# Side-chain swaps in a minibinder for an FHA domain protein

The target is an FHA domain protein from Actinomycetaceae.

Target sequence: MPVVRLVFDDGVSRDLSGTLVVGRNPSVDPAHRGAELMPIADRQKSVSKTHAALTATPQGLLVEDLRSTNGTVVISADGNPVPVAPGFPIWATDGASVLFGGRRVKVVIR

Starting binder sequence: MLSNKETRRIIRRLKRRLKREARRQFRKFFRELQRVLRNVKDRREQRRERRKIGRRMDKFQARMTKRFMRLNRLEKRYS

In silico complex, binder last:
Amino acid sequence: MPVVRLVFDDGVSRDLSGTLVVGRNPSVDPAHRGAELMPIADRQKSVSKTHAALTATPQGLLVEDLRSTNGTVVISADGNPVPVAPGFPIWATDGASVLFGGRRVKVVIR
Amino acid sequence: MLSNKETRRIIRRLKRRLKREARRQFRKFFRELQRVLRNVKDRREQRRERRKIGRRMDKFQARMTKRFMRLNRLEKRYS
Repeated sequence: MPVVRLVFDDGVSRDLSGTLVVGRNPSVDPAHRGAELMPIADRQKSVSKTHAALTATPQGLLVEDLRSTNGTVVISADGNPVPVAPGFPIWATDGASVLFGGRRVKVVIR
Repeated sequence: MLSNKETRRIIRRLKRRLKREARRQFRKFFRELQRVLRNVKDRREQRRERRKIGRRMDKFQARMTKRFMRLNRLEKRYS
């Protein structure tokens, strides 16, 4: 099974096998009750408390915007930005990046 | 004349249809990717074929997110 690794813009990396909810001070999202909550430093005051859900699947990372103030964007491996509509998850595959507020994570799938 | 509640209900139905359409198309893209991984043995050719499918996926996702965003805006207008 492929392993999804997230490499954050502060150099922290981690493997992901389920759902991760990221935000400045994230709370349990009803649609993702089993998700790990990951607080993210927000120096630019641009990350929502509960910003986005990132789910590892065999096909890649599924990215859902949890009605964030500043939005979530997937930048494809070719550099094309795709905004994530609240309620409509989209795919980030190997080499893509996910922007949430002023923070960024790179997706590595092995 | 439709009420705001009736209009929101219609918009929610359109949003569900759009999500179903997207899921069907993503399944097709992933099947195409699996066929390439199984059948194309030359690594350089395989990378090229995966990249072509990926570009089509990116374009498709971009179109679908724009349509969904328009429906979100329309729904908010009738809230």

Every structure and binding effect described here comes from computation, not from measurement.

## Helix 1 and the target's aromatic residues

The binder's L18, in helix 1, only grazes target F88. Is L18I worth making?

Prediction: Not for binding; no change is expected. I18 rests against F88, and binder R47 and R51 gain salt bridges with target D94, but these additions bring no clear benefit. The starting design remains the template, the best design so far and the one each new variant is built from.

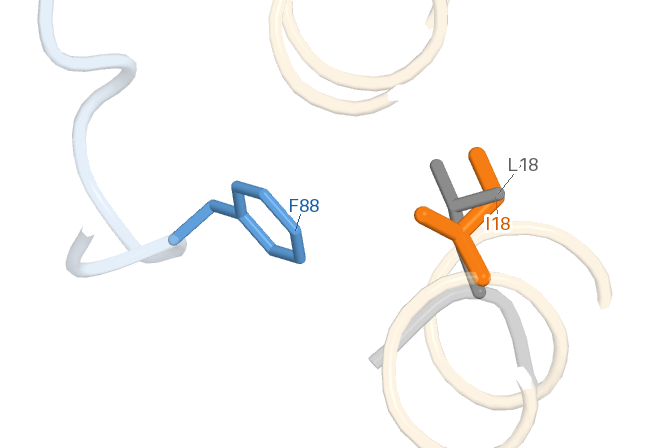
L18I beside target F88, with the old side chain in gray, the new one in orange and the target in blue. Only one of the repeated predictions is pictured each time, with dashes for its possible hydrogen bonds; the text goes by what most predictions agree on, which may be fewer bonds.

Binder A22, a turn further along, also lies against target F88. Does A22S bring stronger binding than the template's?

Prediction: No, computed binding is about level, so A22 stays. Serine keeps the F88 contact, probably because it is nearly as small as alanine, and its hydroxyl finds no target partner.

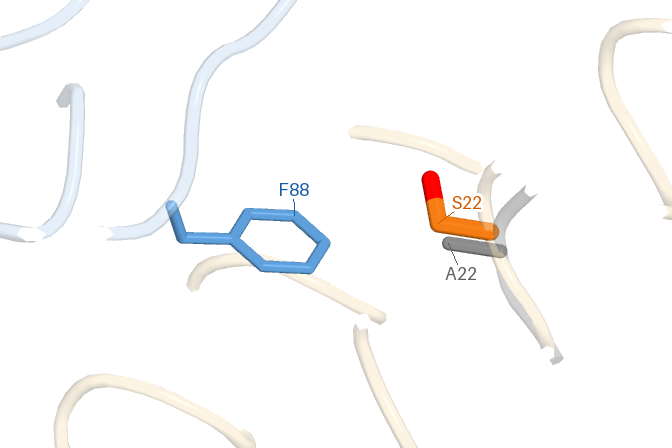
A22S next to target F88.

Binder F26, in helix 1, leans on target W91. Is the F26M variant an improvement on the template?

Prediction: Yes, an improvement, and F26M is carried forward. Methionine touches the same tryptophan, so the contacts alone don't explain the gain. Its flexible chain may fit the indole ring more comfortably than a rigid phenyl group does.

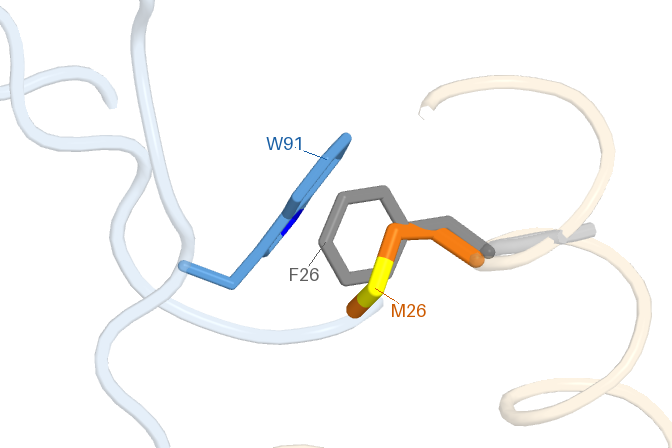
F26M against target W91.

## Helix 2 and the target's P83–F88 stretch

Binder F68, in helix 2, covers target A85, G87 and F88. What affinity change is expected for F68Y?

Prediction: None to speak of, and the template keeps F68. Tyrosine covers the same loop residues, which suggests that the ring does the work and the added hydroxyl is merely tolerated.

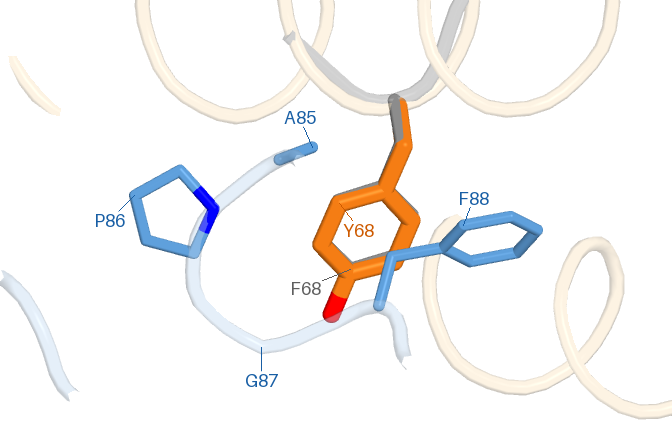
F68Y at the target loop of A85, P86, G87 and F88.

Next door, binder M69 sits against target P83 and A85. Before M69Q goes on the order sheet, does it hurt binding?

Prediction: No, it is essentially neutral in the model, and M69 stays. Glutamine only brushes target A85 and P86, so methionine's closer packing seems to contribute little.

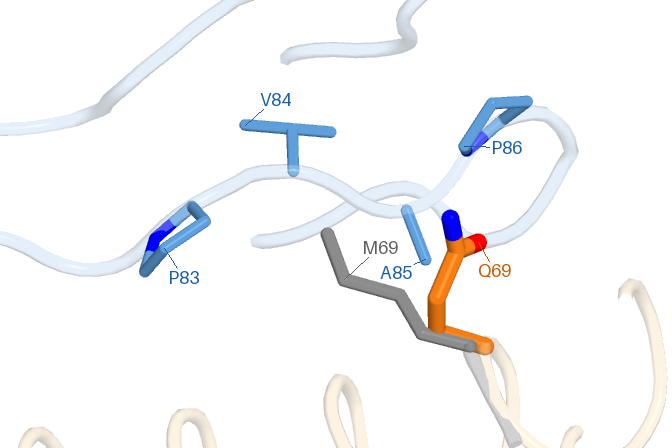
M69Q near target P83, V84, A85 and P86.

Further along helix 2, binder N72 makes a hydrogen bond to the backbone of target P86. Is the N72D variant a tighter or a looser binder than the template?

Prediction: Looser, so the swap is dropped. D72 has no lasting target contact, and binder T65 also loses its hydrogen bond to the backbone of target P83. A proline backbone offers only a carbonyl acceptor, and the likely problem is that charged aspartate lacks asparagine's amide donor.

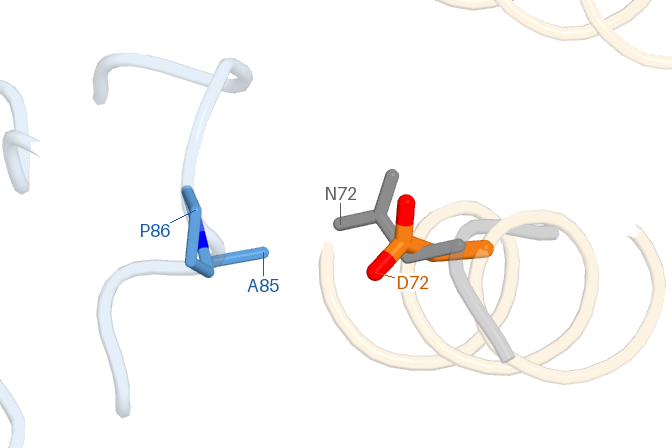
N72D near target A85 and P86.

## Both helices around target W91

Binder M26 touches target W91, and binder M64 touches target F88. Between them in sequence, D58 of helix 2 hydrogen bonds to target S76 while sitting near the like charge of target D78. Is M26N/D58E/M64Q worth a try?

Prediction: Probably not; binding is predicted to fall steeply, and the template stands. N26 hardly reaches W91, and binder F30 loses that ring too. Q64 keeps F88, while E58 hydrogen bonds to target S76 and N80 but is still close to D78. Weaker packing around W91 is a plausible cause, though the swaps can't be judged separately.

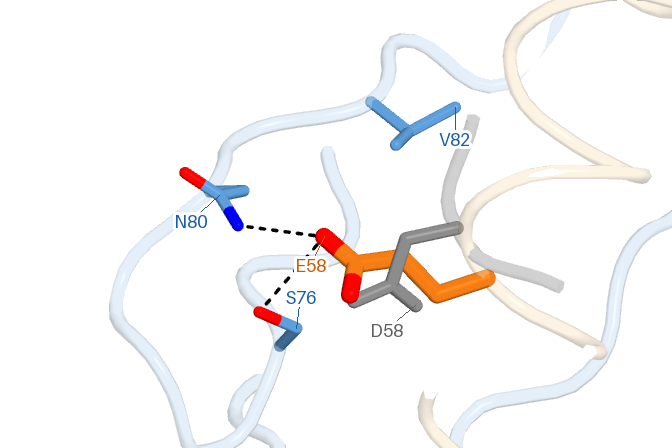
The D58E swap of this variant, with target S76, N80 and V82.

Binder F30, in helix 1, rests on target Q59 and W91. Does F30D strengthen binding?

Prediction: Yes, stronger binding is computed, and this variant becomes the template. D30 touches Q59 alone, and the binder shifts. Its L33 meets target Q59, L37 meets target P2, and R47 forms a salt bridge with target D94. Binder D58 leaves the repulsive neighborhood of target D78, although its hydrogen bond to S76 goes, as does T65's to P83. The gain may owe more to this new pose than to any contact made by the aspartate.

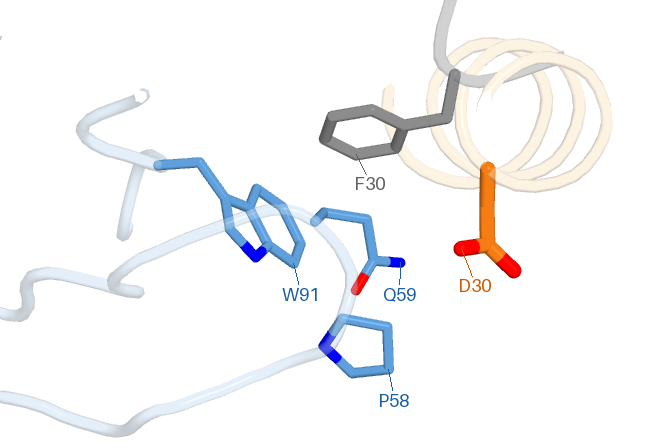
F30D with target P58, Q59 and W91.

In helix 2, binder Q61 lies along target I90 and W91 and hydrogen bonds to the W91 backbone. Binder M64 touches target F88, and N72 now only skims target A85 and P86. Does Q61I/M64P/N72D improve on the template?

Prediction: No, it is a long step backward, and none of it is kept. I61 touches F88 and I90 but loses W91 and the hydrogen bond. P64 still meets F88, and D72 holds no contact. The missing bond and a proline in mid-helix are both suspects, but this variant can't apportion the blame.

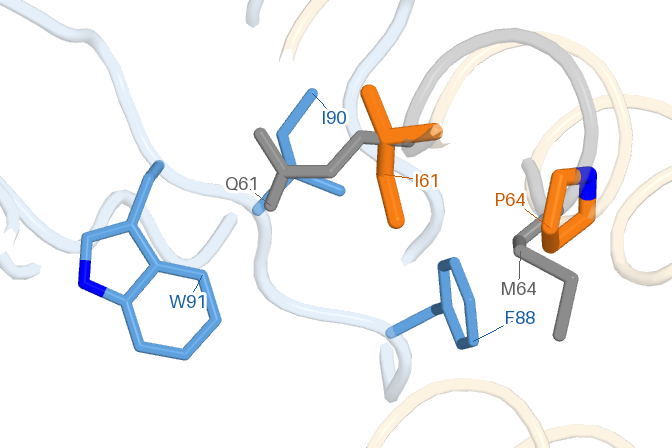
Q61I and M64P with target F88, I90 and W91.

In the shifted pose, binder F68 covers target G87 and F88. What affinity change is expected from F68Y now?

Prediction: Again none to speak of, so F68 remains. Y68 makes the same contacts, and binder M57 picks up target W91 without evident benefit. Either ring appears to serve in both poses.

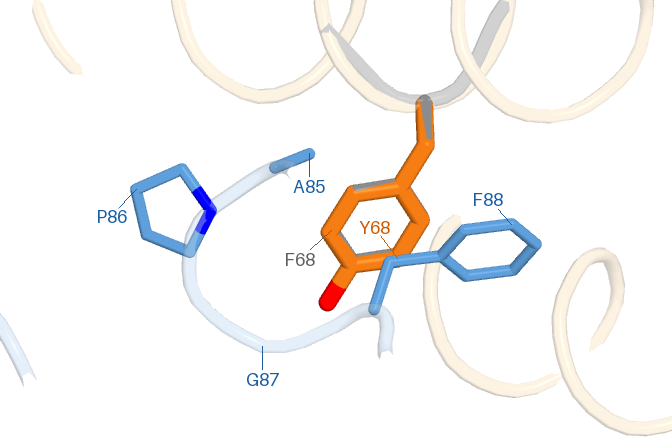
F68Y on the D30 template, with target A85, P86, G87 and F88.

Binder D30 touches only target Q59. Would ordering D30L mean hurting binding?

Prediction: Yes, modelled binding suffers, and D30 stays. Leucine reaches both Q59 and W91, as phenylalanine did, while binder D58 loses a hydrogen bond to target T93. Contacts appear elsewhere, including binder L37 with target P58, yet they don't compensate. A hydrophobic residue here may draw helix 1 toward W91 and into a less favorable fit.

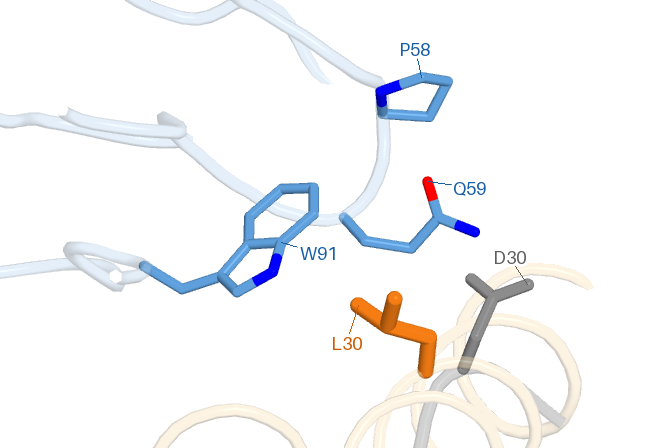
D30L with target P58, Q59 and W91.

## Helix 2 and the target's strands

Binder R50, early in helix 2, hydrogen bonds to the backbone of target I109. Does R50F make a tighter or a looser binder?

Prediction: Much looser, and the swap is discarded. F50 finds no stable contact. Binder R47 loses its salt bridge with target D94, R51 loses its packing there, and L37 leaves target P2. Phenylalanine can't replace arginine's hydrogen bond, which probably helps hold this whole end of the interface in place.

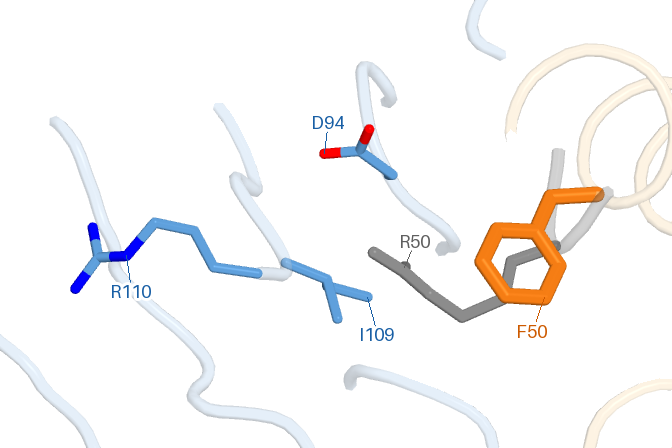
R50F near target D94, I109 and R110.

Back to binder Q61, with its packing against target I90 and W91 and its hydrogen bond to the W91 backbone. Is Q61M by itself worthwhile?

Prediction: Probably not; a large fall in binding is predicted, so Q61 stays. Methionine retains I90 and W91 and even adds target F88, but the hydrogen bond is gone. Since the two side chains are similar in length, the glutamine amide looks like the feature that matters.

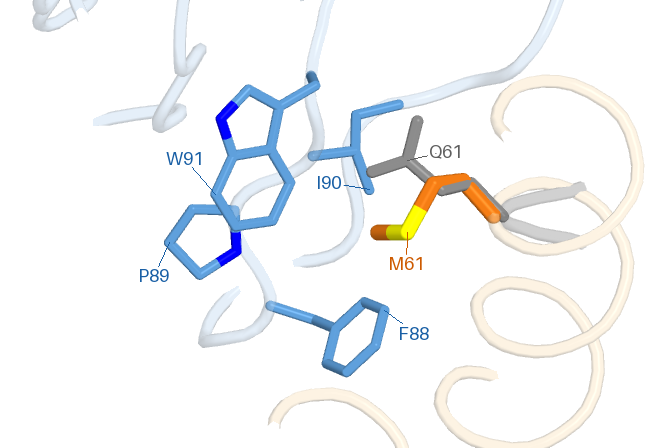
Q61M with target F88, P89, I90 and W91.

Arginine, like the binder's Q61, can donate a hydrogen bond. Does Q61R, at this same site beside target I90 and W91, give stronger binding?

Prediction: No, computed binding weakens sharply, and the template is unchanged. The model can't place this variant reliably, so its contacts are unknown. Arginine may be too long or too charged for the site; being a donor is apparently not enough.

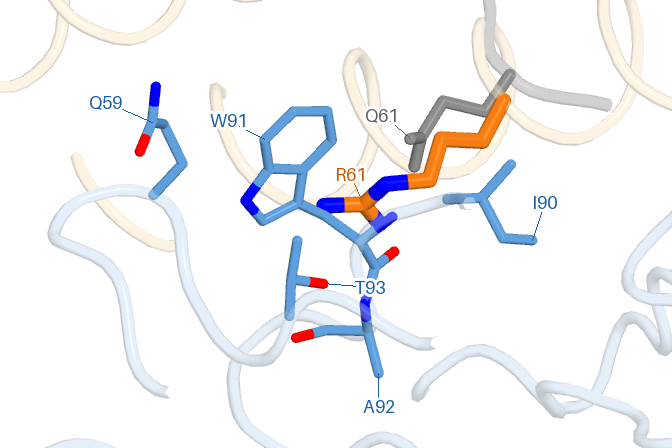
Q61R, with the variant laid onto the template's pose, near target Q59, I90, W91, A92 and T93.

## The surfaces around target Q59 and D94

In helix 1, binder A22 touches target F88 and D30 touches target Q59. In helix 2, binder R43 sits near another positive charge, target R110. Is A22K/D30E/R43E an improvement on the template?

Prediction: Yes, an improvement, and all three swaps are carried forward. K22 keeps F88 and hydrogen bonds to the backbone of target P89. E30 reaches target P58 as well as Q59, and E43 makes no persistent contact. Binder M26 and M57 also close in on Q59, with M26 hydrogen bonding through its backbone. The longer reach of K22 and E30 could help, as could relief of the R110 repulsion, but no swap earns the credit alone.

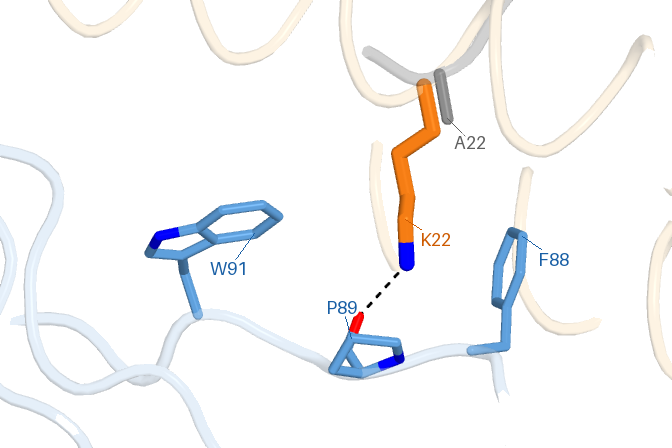
The A22K swap of this variant, with target F88, P89 and W91.

Binder M26 now touches target Q59 and W91, with that backbone bond to Q59. Binder R47, though near target R110, forms a salt bridge with target D94 and a hydrogen bond to the I109 backbone. Binder M69 touches target P83. What affinity change is expected for M26L/R47N/M69Y?

Prediction: A large decrease, so the template stands. L26 keeps only W91, N47 falls out of contact, and Y69 touches P83 and A85. Binder R50 also loses its bond to I109. The losses around Q59, D94 and I109 could each matter, and their shares can't be separated.

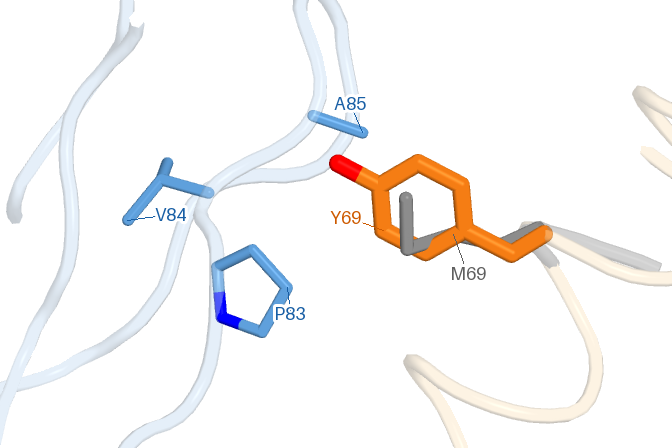
The M69Y swap of this variant, with target P83, V84 and A85.

Binder E30 lies against target P58 and Q59. Before anyone orders E30M, does it hurt binding?

Prediction: Yes, binding is expected to suffer badly, and E30 stays. Methionine trades P58 for target W91, while binder M26 loses its hold on Q59 and R47 its bond to target I109. As with phenylalanine and leucine, a hydrophobic residue at position 30 reaches W91 and fares worse than an acidic one, perhaps because it pulls the neighboring contacts out of alignment.

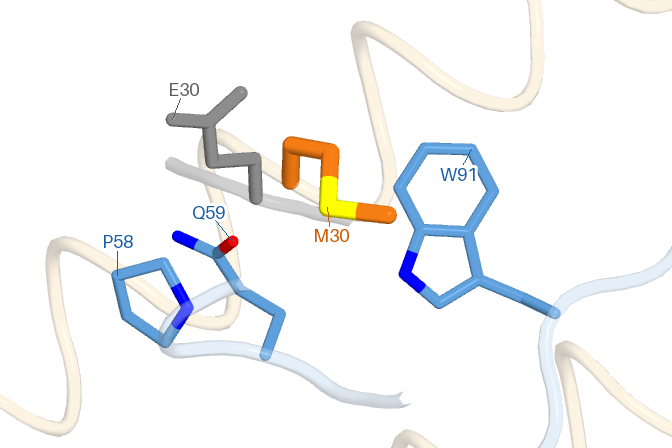
E30M with target P58, Q59 and W91.

Binder R51, in helix 2, lies against target D94 and forms a salt bridge with it. Is the R51H variant tighter or looser than the template?

Prediction: Neither; computed affinity is about the same, and R51 is retained. Histidine hydrogen bonds to D94, so a polar contact may suffice here. Binder R47 and R50 lose their bonds to target I109, though R47 also moves away from the like charge of R110. The R50 bond alone therefore may not explain the cost of R50F.

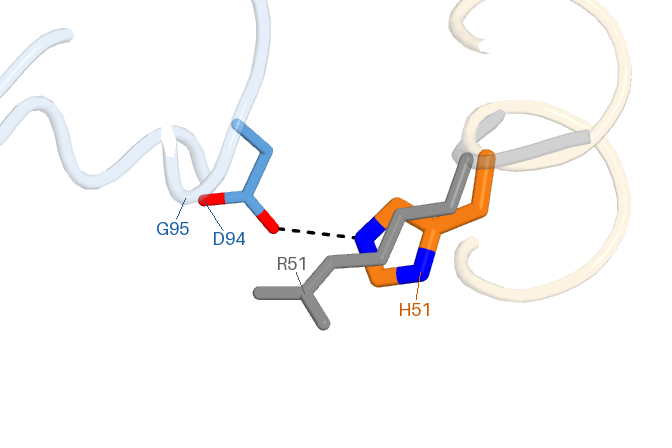
R51H beside target D94 and G95.

## The whole interface

The best design is the A22K/D30E/R43E variant, which differs from the start by A22K/F26M/F30E/R43E. It is predicted to bind far better than the starting design, and its interface is modelled with confidence.

Final binder sequence: MLSNKETRRIIRRLKRRLKREKRRQMRKFERELQRVLRNVKDEREQRRERRKIGRRMDKFQARMTKRFMRLNRLEKRYS

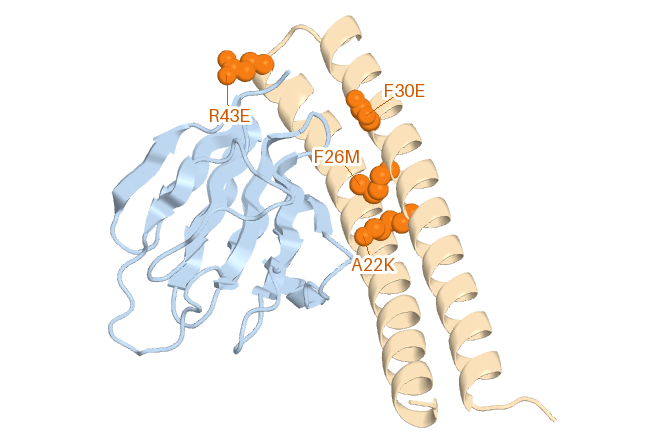
The final complex, with the target in pale blue, the binder in pale orange and the side chains that differ from the start as orange spheres.

The predictions favor a binder that combines packing around target F88 and W91 with well-placed polar contacts. Binder position 61 wants glutamine, which lies along target I90 and W91 and bonds to the W91 backbone. Position 50 favors arginine over phenylalanine near target I109, and position 26 favors methionine over phenylalanine against W91. Position 30 does best with an acidic side chain beside target Q59.

K22, E43 and R47 also belong to the favored design, although they were tested only alongside other swaps. There is more freedom elsewhere: position 18 accepts leucine or isoleucine, 51 arginine or histidine, 68 phenylalanine or tyrosine, and 69 methionine or glutamine.

The predictions argue against hydrophobic residues at 30, replacing the amide at 61, and aspartate at 72 where asparagine bonds to the target backbone. Proline within helix 2 is suspect on general grounds. Above all, extra hydrophobic contact is a poor trade on this target when it displaces the polar contacts that seem to position the helices.